Biochemist: What kind of surface does this nanobody cover on its target, a DUF429 domain-containing protein?

The target sequence is: MKIVAIDPGETTGWSTWETEGLKKLDGGQAPLWEFVDALDMALDPANPDIGFDNEVTAALRGVKQIVCEDWAIYPREAESGALNWDKCRTARGIGAIELIARRYVVPLKLQPAAIKETAKAMGAEDLFVAPLHENRHENDSAYHAVHFTYREAAKAAGA

The starting nanobody is: QVQLQESGGGLVQAGGSLRLSCAASGSIFFVLRMGWYRQAPGKEREFVATIKSGGGTEYADSVKGRFTISRDNAKNTVYLQMNSLKPEDTAVYYCAVRMLPLGADPRPTIYWGQGTQVTVSS

A model of the two together, with the target as the first chain:
Amino acid sequence: MKIVAIDPGETTGWSTWETEGLKKLDGGQAPLWEFVDALDMALDPANPDIGFDNEVTAALRGVKQIVCEDWAIYPREAESGALNWDKCRTARGIGAIELIARRYVVPLKLQPAAIKETAKAMGAEDLFVAPLHENRHENDSAYHAVHFTYREAAKAAGA
Amino acid sequence: QVQLQESGGGLVQAGGSLRLSCAASGSIFFVLRMGWYRQAPGKEREFVATIKSGGGTEYADSVKGRFTISRDNAKNTVYLQMNSLKPEDTAVYYCAVRMLPLGADPRPTIYWGQGTQVTVSS
């Protein structure tokens, strides 16, 4: 099954995977709303693949599952003034991804940032794209792909 | 359970070649790294070569340019092509595989082969 894993933010990291054998297919980084537009175009059945896709849209075609890092604004942060502009923009981006997933009937899994510790313990960093500093956001999306794919494989094996 | 099957060792004359193989099987989610170590009589086990799932490789200085590591991810198999063999390469060669087992504990575990003898005569 082809999946996309998303690390949403002002610079959004993304990667696509074949879950059978945990095979990375493609990846990159894009401004939030350019990524959202590409996802909308790639999943829309009224937008056929006729060779006019940009690289991001082309990479996202055929995705059957979206895995996205979840961001929540907690009441304490709103009350204390700890909110920052980037966090609010990220939350809007996730909302747009949720709408796209619902609109085109593509399953969405929202995963807490906390799964990154488990994914690190699983050795996900061996799948990172070098150089690490330039590809940080793409590599952050890989944590979500590894965690999701392992959990789905474990469920299928009865674990 | 995970099992490693090593093959390809033997006796060869100096300047000759051998190809080692190691296949991993069992309850495997993903093989992160595969590699080779060696141990000569009376010496400590030493690193030879490793390869990541993405294809990145690393070699000990003593084997660079003579040995080539490769892997077949579909078969979970690692290979070591050993060229221009020297008597100093005589050792028991061990396959090492770092992998995620499929089960309740998703932590990488290192598995070792039983070893295969490589003997290089002068």
């Amino acid at each position: 099954m082809k999946i996309v894993a998303i690390d949403p933010g002002e610079t959004t990291g993304w990667s696509t995977w074949e879950t059978e054998g945990l095979k990375k297919l493609d990846g990159g980084q894009a401004p939030l709303w350019e990524f959202v537009d590409a996802l909308d175009m790639a999943l829309d059945p009224a937008n056929p693949d006729i060779g006019f896709d940009n690289e991001v849209t082309a990479a996202l075609r055929g995705v059957k599952q979206i895995v996205c890092e979840d961001w929540a604004i907690y009441p304490r942060e709103a009350e204390s003034g700890a909110l920052n502009w980037d966090k609010c923009r990220t939350a809007r981006g996730i909302g747009a991804i949720e709408l796209i997933a619902r609109r085109y009937v593509v399953p969405l899994k929202l995963q807490p940032a906390a799964i990154k510790e488990t994914a690190k313990a699983m050795g996900a960093e061996d799948l990172f794209v070098a150089p690490l500093h330039e590809n940080r956001h793409e590599n952050d999306s890989a944590y979500h792909a590894v965690h999701f794919t392992y959990r789905e494989a474990a469920k299928a094996a009865g674990a | 359970q995970v099992q490693l099957q090593e093959s390809g060792g033997g006796l060869v004359q100096a300047g000759g070649s051998l190809r080692l193989s190691c296949a991993a099987s069992g309850s495997i989610f993903f093989v992160l790294r595969m590699g080779w170590y060696r141990q000569a009589p009376g010496k400590e086990r030493e690193f030879v070569a490793t390869i990541k799932s993405g294809g990145g490789t690393e070699y000990a200085d003593s084997v660079k340019g003579r040995f080539t590591i490769s892997r077949d991810n579909a078969k979970n198999t690692v290979y070591l092509q050993m060229n221009s063999l020297k008597p100093e390469d005589t050792a028991v060669y061990y396959c090492a595989v770092r992998m995620l087992p499929l089960g309740a504990d998703p932590r990488p575990t290192i598995y070792w082969g039983q070893g295969t003898q490589v003997t290089v005569s002068s």

Structural biologist: It covers a largely hydrophobic patch of helices and loops. In the binder's CDR1, F29 lies against target L22, T149, Y150 and A153, F30 against L22 and L127, and L32 against G123, while R33 forms a salt bridge with target D126. CDR3 covers target A121, M122, Y150 and A153. Every structure and every effect on binding here comes from a computational prediction, with nothing measured.

Biochemist: What happens with L102F, in the binder's CDR3?

Structural biologist: That mutant is predicted to bind worse than the starting nanobody. L102 rests against target A153, a small side chain on a helix. With phenylalanine the complex has no reliable predicted arrangement, so I can only suggest that a rigid ring fits there less well. Leucine stays.

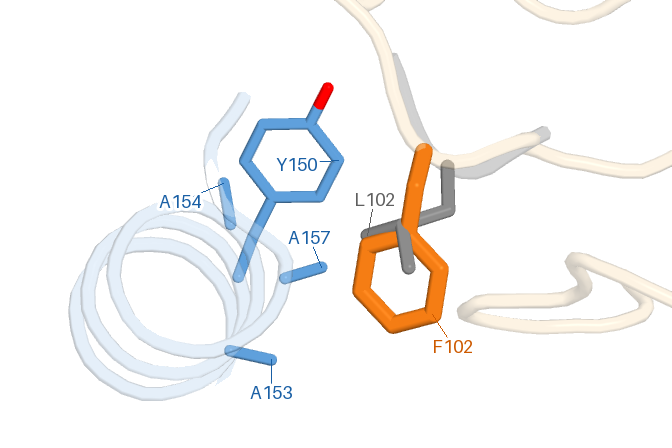
The L102F swap near target Y150, A153, A154 and A157, with the old side chain gray, the new one orange and target residues blue. The close-ups each come from a single predicted structure, whose polar contacts are dashed; the discussion ignores those that don't recur across predictions.

Biochemist: And P108L, further along that loop?

Structural biologist: It is predicted to be deleterious. P108 sits against target A121 and M122, and the leucine mutant cannot be placed with confidence. Proline offers a compact nonpolar surface and restricts the backbone, so the swap may cost either fit or loop shape. The starting sequence remains the working design.

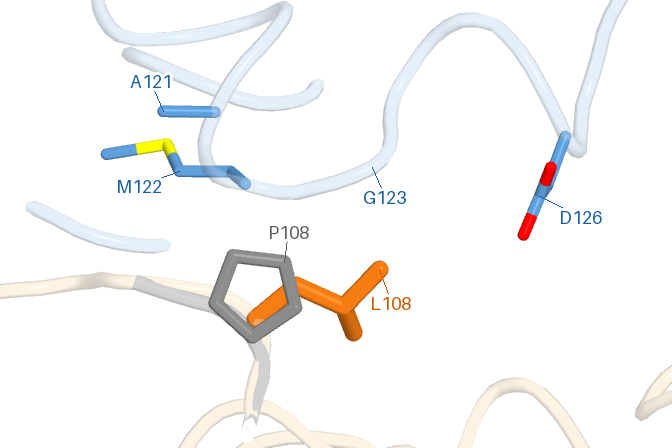
Binder swap P108L with target A121, M122, G123 and D126.

Biochemist: How does P101K fare, at another CDR3 proline?

Structural biologist: The predicted effect is positive, and this mutant becomes the working design. Lysine keeps the backbone hydrogen bond that proline makes to target Y150. Elsewhere, binder K52 gains contact with target D126 and binder L102 with Y150, while binder F29 leaves target L22. The lysine side chain has no evident partner, so the benefit may come from letting the loop settle differently.

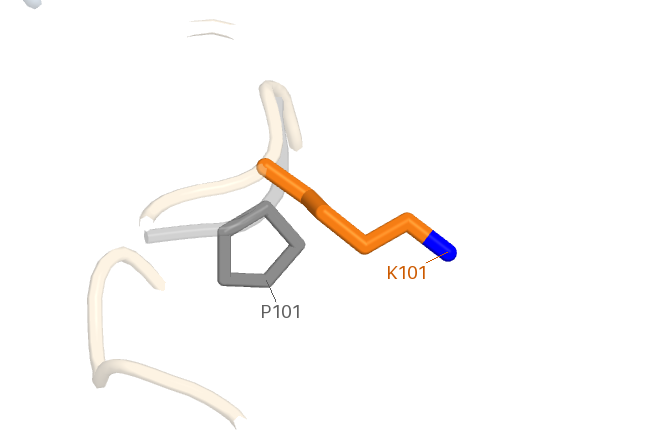
Binder swap P101K, with no target residue near enough to be drawn.

Biochemist: What about G103I, also in CDR3?

Structural biologist: It is predicted to bind far worse than the working design. The backbone of G103 hydrogen-bonds to target Y150, and the mutant gives no trustworthy pose. Glycine can adopt backbone angles that a beta-branched residue resists, so isoleucine may distort the loop or simply lack room.

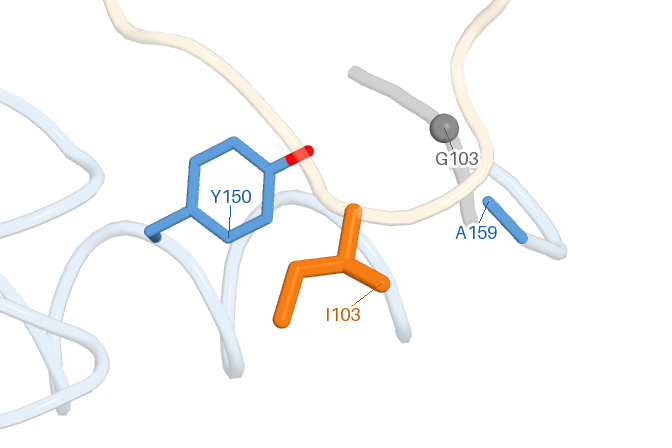
The G103I mutant laid onto the earlier design's pose, with target Y150 and A159.

Biochemist: Over in CDR2, what does K52S do?

Structural biologist: The predicted effect is strongly negative. K52 lies against target D126, whereas the serine mutant's placement is uncertain. Serine is probably too short to keep that contact, and it removes a positive charge near an acidic residue, although no salt bridge is modelled for this lysine.

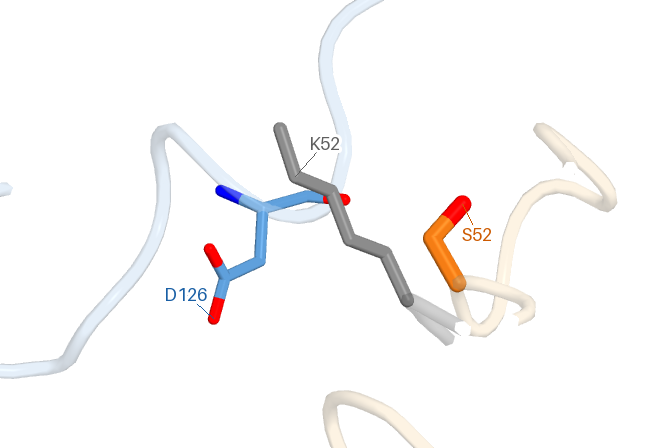
Binder swap K52S beside target D126.

Biochemist: And L32I, in CDR1?

Structural biologist: This mutant is predicted to bind worse. Leucine contacts target G123, while isoleucine contacts L127 instead. Its neighbours shift too: binder F29 picks up target L22 and M122, binder F30 trades L22 and L127 for F128, and binder R33 stops packing against D126. Moving the branch closer to the backbone seems to rearrange CDR1, and the new contacts apparently don't repay the lost ones.

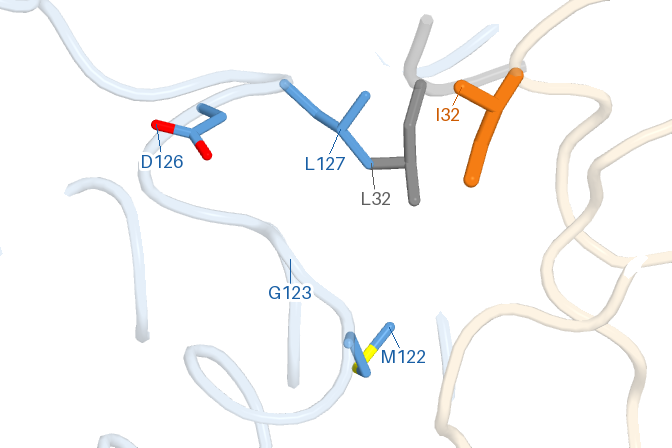
Binder swap L32I among target M122, G123, D126 and L127.

Biochemist: Back in CDR3, how does L102V come out?

Structural biologist: It is predicted to be strongly deleterious. In the working design, L102 touches target Y150, A153 and A154. There is no dependable pose for the valine mutant, but a shorter, beta-branched side chain plausibly cannot span that stretch of helix.

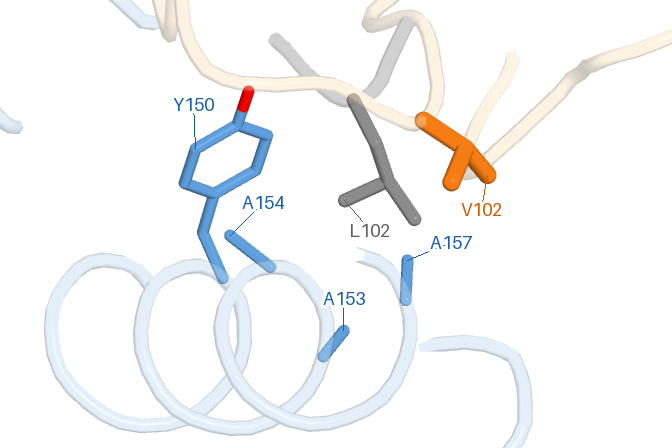
Binder swap L102V with target Y150, A153, A154 and A157.

Biochemist: What does R107K do in the same loop?

Structural biologist: It is predicted to be neutral. Arginine and lysine both just graze target A121, and both are positively charged, so little changes at the interface. The working design keeps R107.

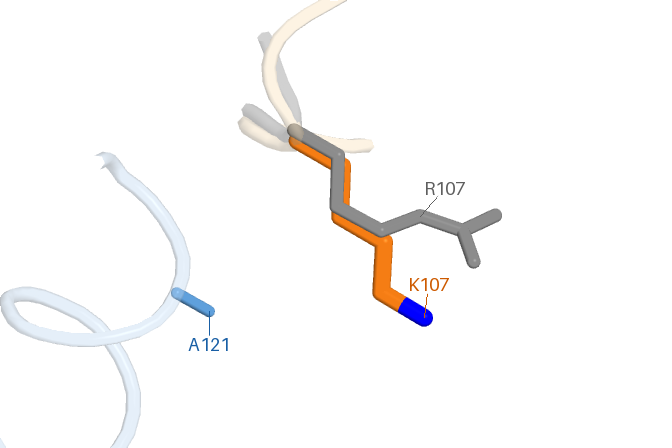
Binder swap R107K next to target A121.

Biochemist: And L102Y?

Structural biologist: That mutant is predicted to bind far worse. Leucine's fit against target Y150, A153 and A154 gives way to a complex too uncertain to interpret. Taken with phenylalanine and valine, this suggests that the site selects for leucine's shape, since both larger rings and a smaller aliphatic group lose out.

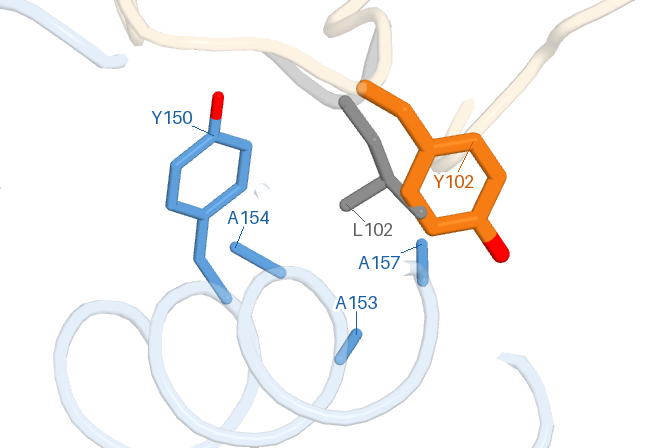
Binder swap L102Y alongside target Y150, A153, A154 and A157.

Biochemist: What is the outcome for L100S, nearby in CDR3?

Structural biologist: The predicted effect is large and negative. L100 leans on target M122, a good nonpolar partner for leucine. The mutant cannot be positioned reliably, but a small polar serine would presumably leave that methionine less covered.

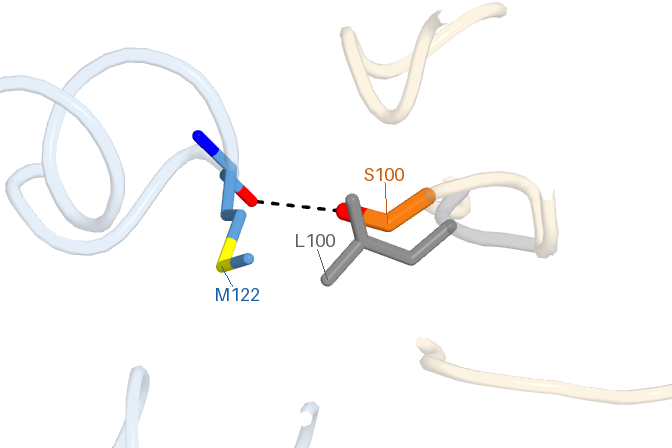
Binder swap L100S with target M122.

Biochemist: How about G56I, in CDR2?

Structural biologist: It is predicted to bind far better, and it joins P101K in the working design. G56 has no persistent contact with the target, whereas isoleucine reaches L132 in a target loop. Binder S53 also gains hydrogen bonding to the backbone of target D126, including a backbone-to-backbone link. My inference is that the added hydrophobic contact helps seat CDR2 against the target.

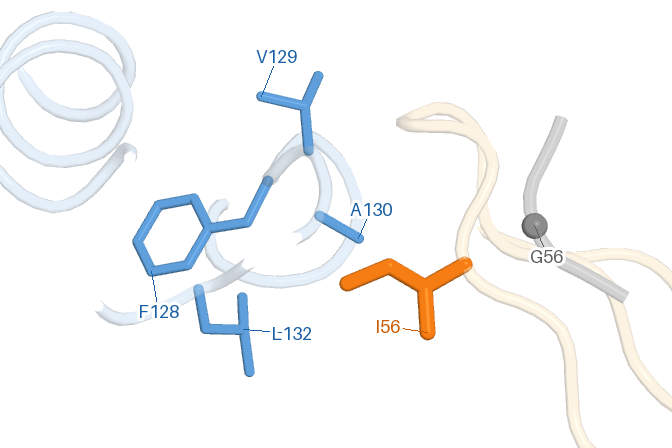
Binder swap G56I near target F128, V129, A130 and L132.

Biochemist: What happens with R98W, at the start of CDR3?

Structural biologist: Predicted binding is about the same. R98 only brushes target D126, and tryptophan finds no stable partner. Binder R33 gains a backbone hydrogen bond to D126, but without a net benefit, so the swap is not carried forward.

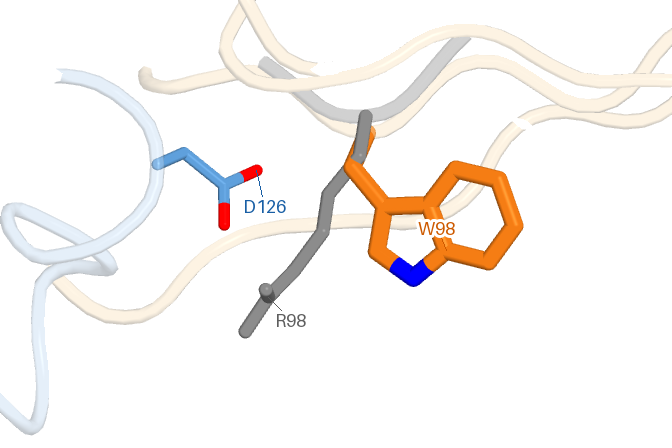
Binder swap R98W with target D126.

Biochemist: And I110R, toward the other end of CDR3?

Structural biologist: That swap is predicted to be beneficial, so the working design now carries G56I/P101K/I110R. Neither isoleucine nor arginine makes lasting contact with the target, and the contacts don't explain the gain.

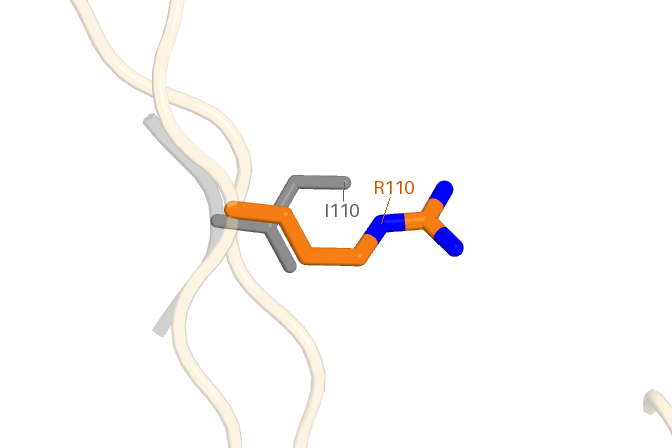
Binder swap I110R, with no target residue close enough to show.

Biochemist: In CDR1, what does F30W do?

Structural biologist: It is predicted to be strongly deleterious. Phenylalanine sits against target L22 and L127. Tryptophan keeps those and also reaches G123, A124 and V146, so lost contacts are not the explanation. The larger ring may crowd the site, and touching more of the target need not mean fitting it better.

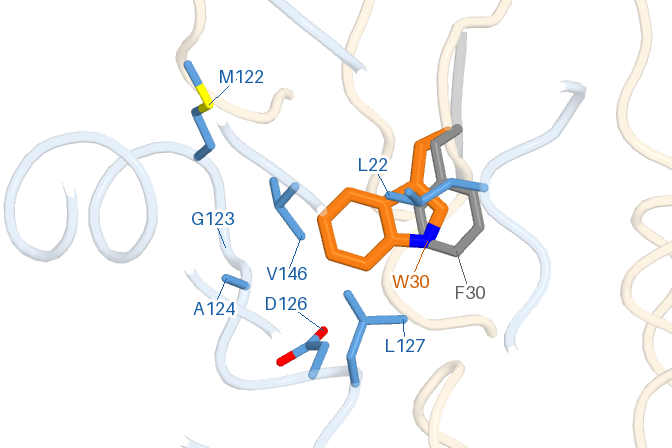
Binder swap F30W among target L22, G123, A124, L127, V146 and their neighbours.

Biochemist: How does L100H fare in CDR3?

Structural biologist: The mutant is predicted to bind far worse. L100 now contacts both M122 and Y150 on the target. Histidine stays against M122 and hydrogen-bonds to its backbone, but gives up Y150. Binder K101 also loses its backbone hydrogen bond to Y150, binder L102 loses target A154, and binder F30 loses target L127. Together with serine, this suggests that a polar side chain is a poor substitute here, even when it finds a hydrogen bond.

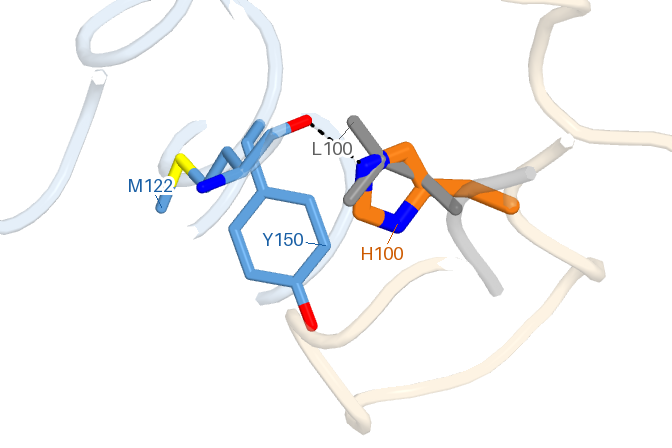
Binder swap L100H with target M122 and Y150.

Biochemist: What about G54S, in CDR2?

Structural biologist: The predicted effect is negative. G54 makes a backbone-to-backbone hydrogen bond with target D126. Serine preserves it, adds hydrogen bonds to the backbone of target D126 and F128, and touches L127. However, binder S53 loses its own backbone-to-backbone bond with D126. That loss, or strain from replacing glycine, may outweigh the additions.

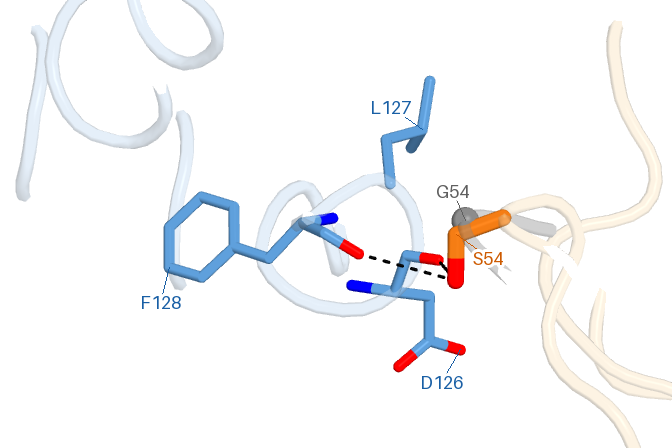
Binder swap G54S beside target D126, L127 and F128.

Biochemist: And L32V, in CDR1?

Structural biologist: It is predicted to bind far worse. In the working design L32 lies against target G123 and D126, and valine touches the same residues, so the contacts alone don't account for it. Since isoleucine also loses here, beta branching may be unwelcome, with valine's shorter reach perhaps adding to the cost.

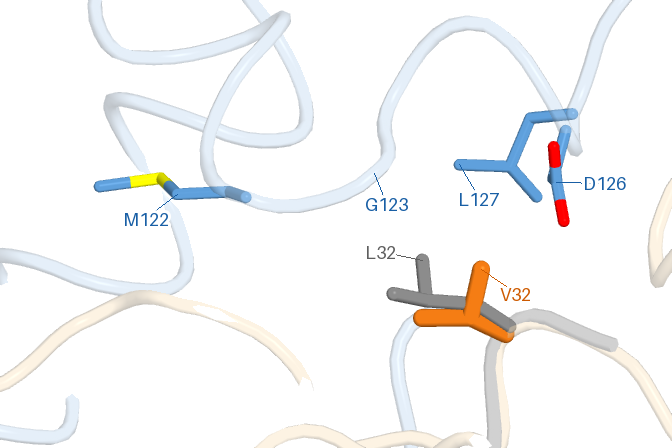
Binder swap L32V with target M122, G123, D126 and L127.

Biochemist: Which design comes out best overall?

Structural biologist: The nanobody carrying G56I/P101K/I110R. It is predicted to bind far better than the starting one, and its interface is modelled with confidence.

Its sequence is: QVQLQESGGGLVQAGGSLRLSCAASGSIFFVLRMGWYRQAPGKEREFVATIKSGGITEYADSVKGRFTISRDNAKNTVYLQMNSLKPEDTAVYYCAVRMLKLGADPRPTRYWGQGTQVTVSS

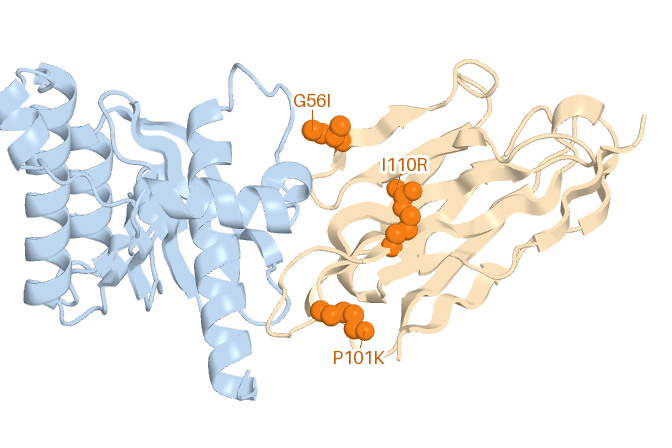
The whole final complex, with the target pale blue, the binder pale orange and the side chains changed by G56I/P101K/I110R as orange spheres.

Biochemist: So what does this target want from a binder?

Structural biologist: The predictions favor closely fitted nonpolar side chains over its hydrophobic patch. Binder F29 and L102 cover the target helix around Y150 and A153, binder F30 meets L22 and L127, and binder L32 covers G123. Binder L100, P106 and P108 gather around target M122. Isoleucine at binder position 56 extends this coverage to target A130 and L132, and gives the largest predicted gain.

The polar contacts centre on target D126 and Y150. D126 takes a salt bridge from binder R33, contact from the long K52 side chain, and backbone hydrogen bonds from S53 and G54. Y150 bonds to the binder backbone at 101 and 103. Lysine at 101 and arginine at 110 are also favored, though neither side chain has a clear target partner.

As for what to avoid in the binder, the predictions argue against beta branching at 32, tryptophan at 30, polar residues at 100, and rings or valine at 102. They also favor keeping K52, P108 and the glycines at 54 and 103. On this surface they reward preserving the side chains that already fit and adding a hydrophobic contact at the edge of the patch.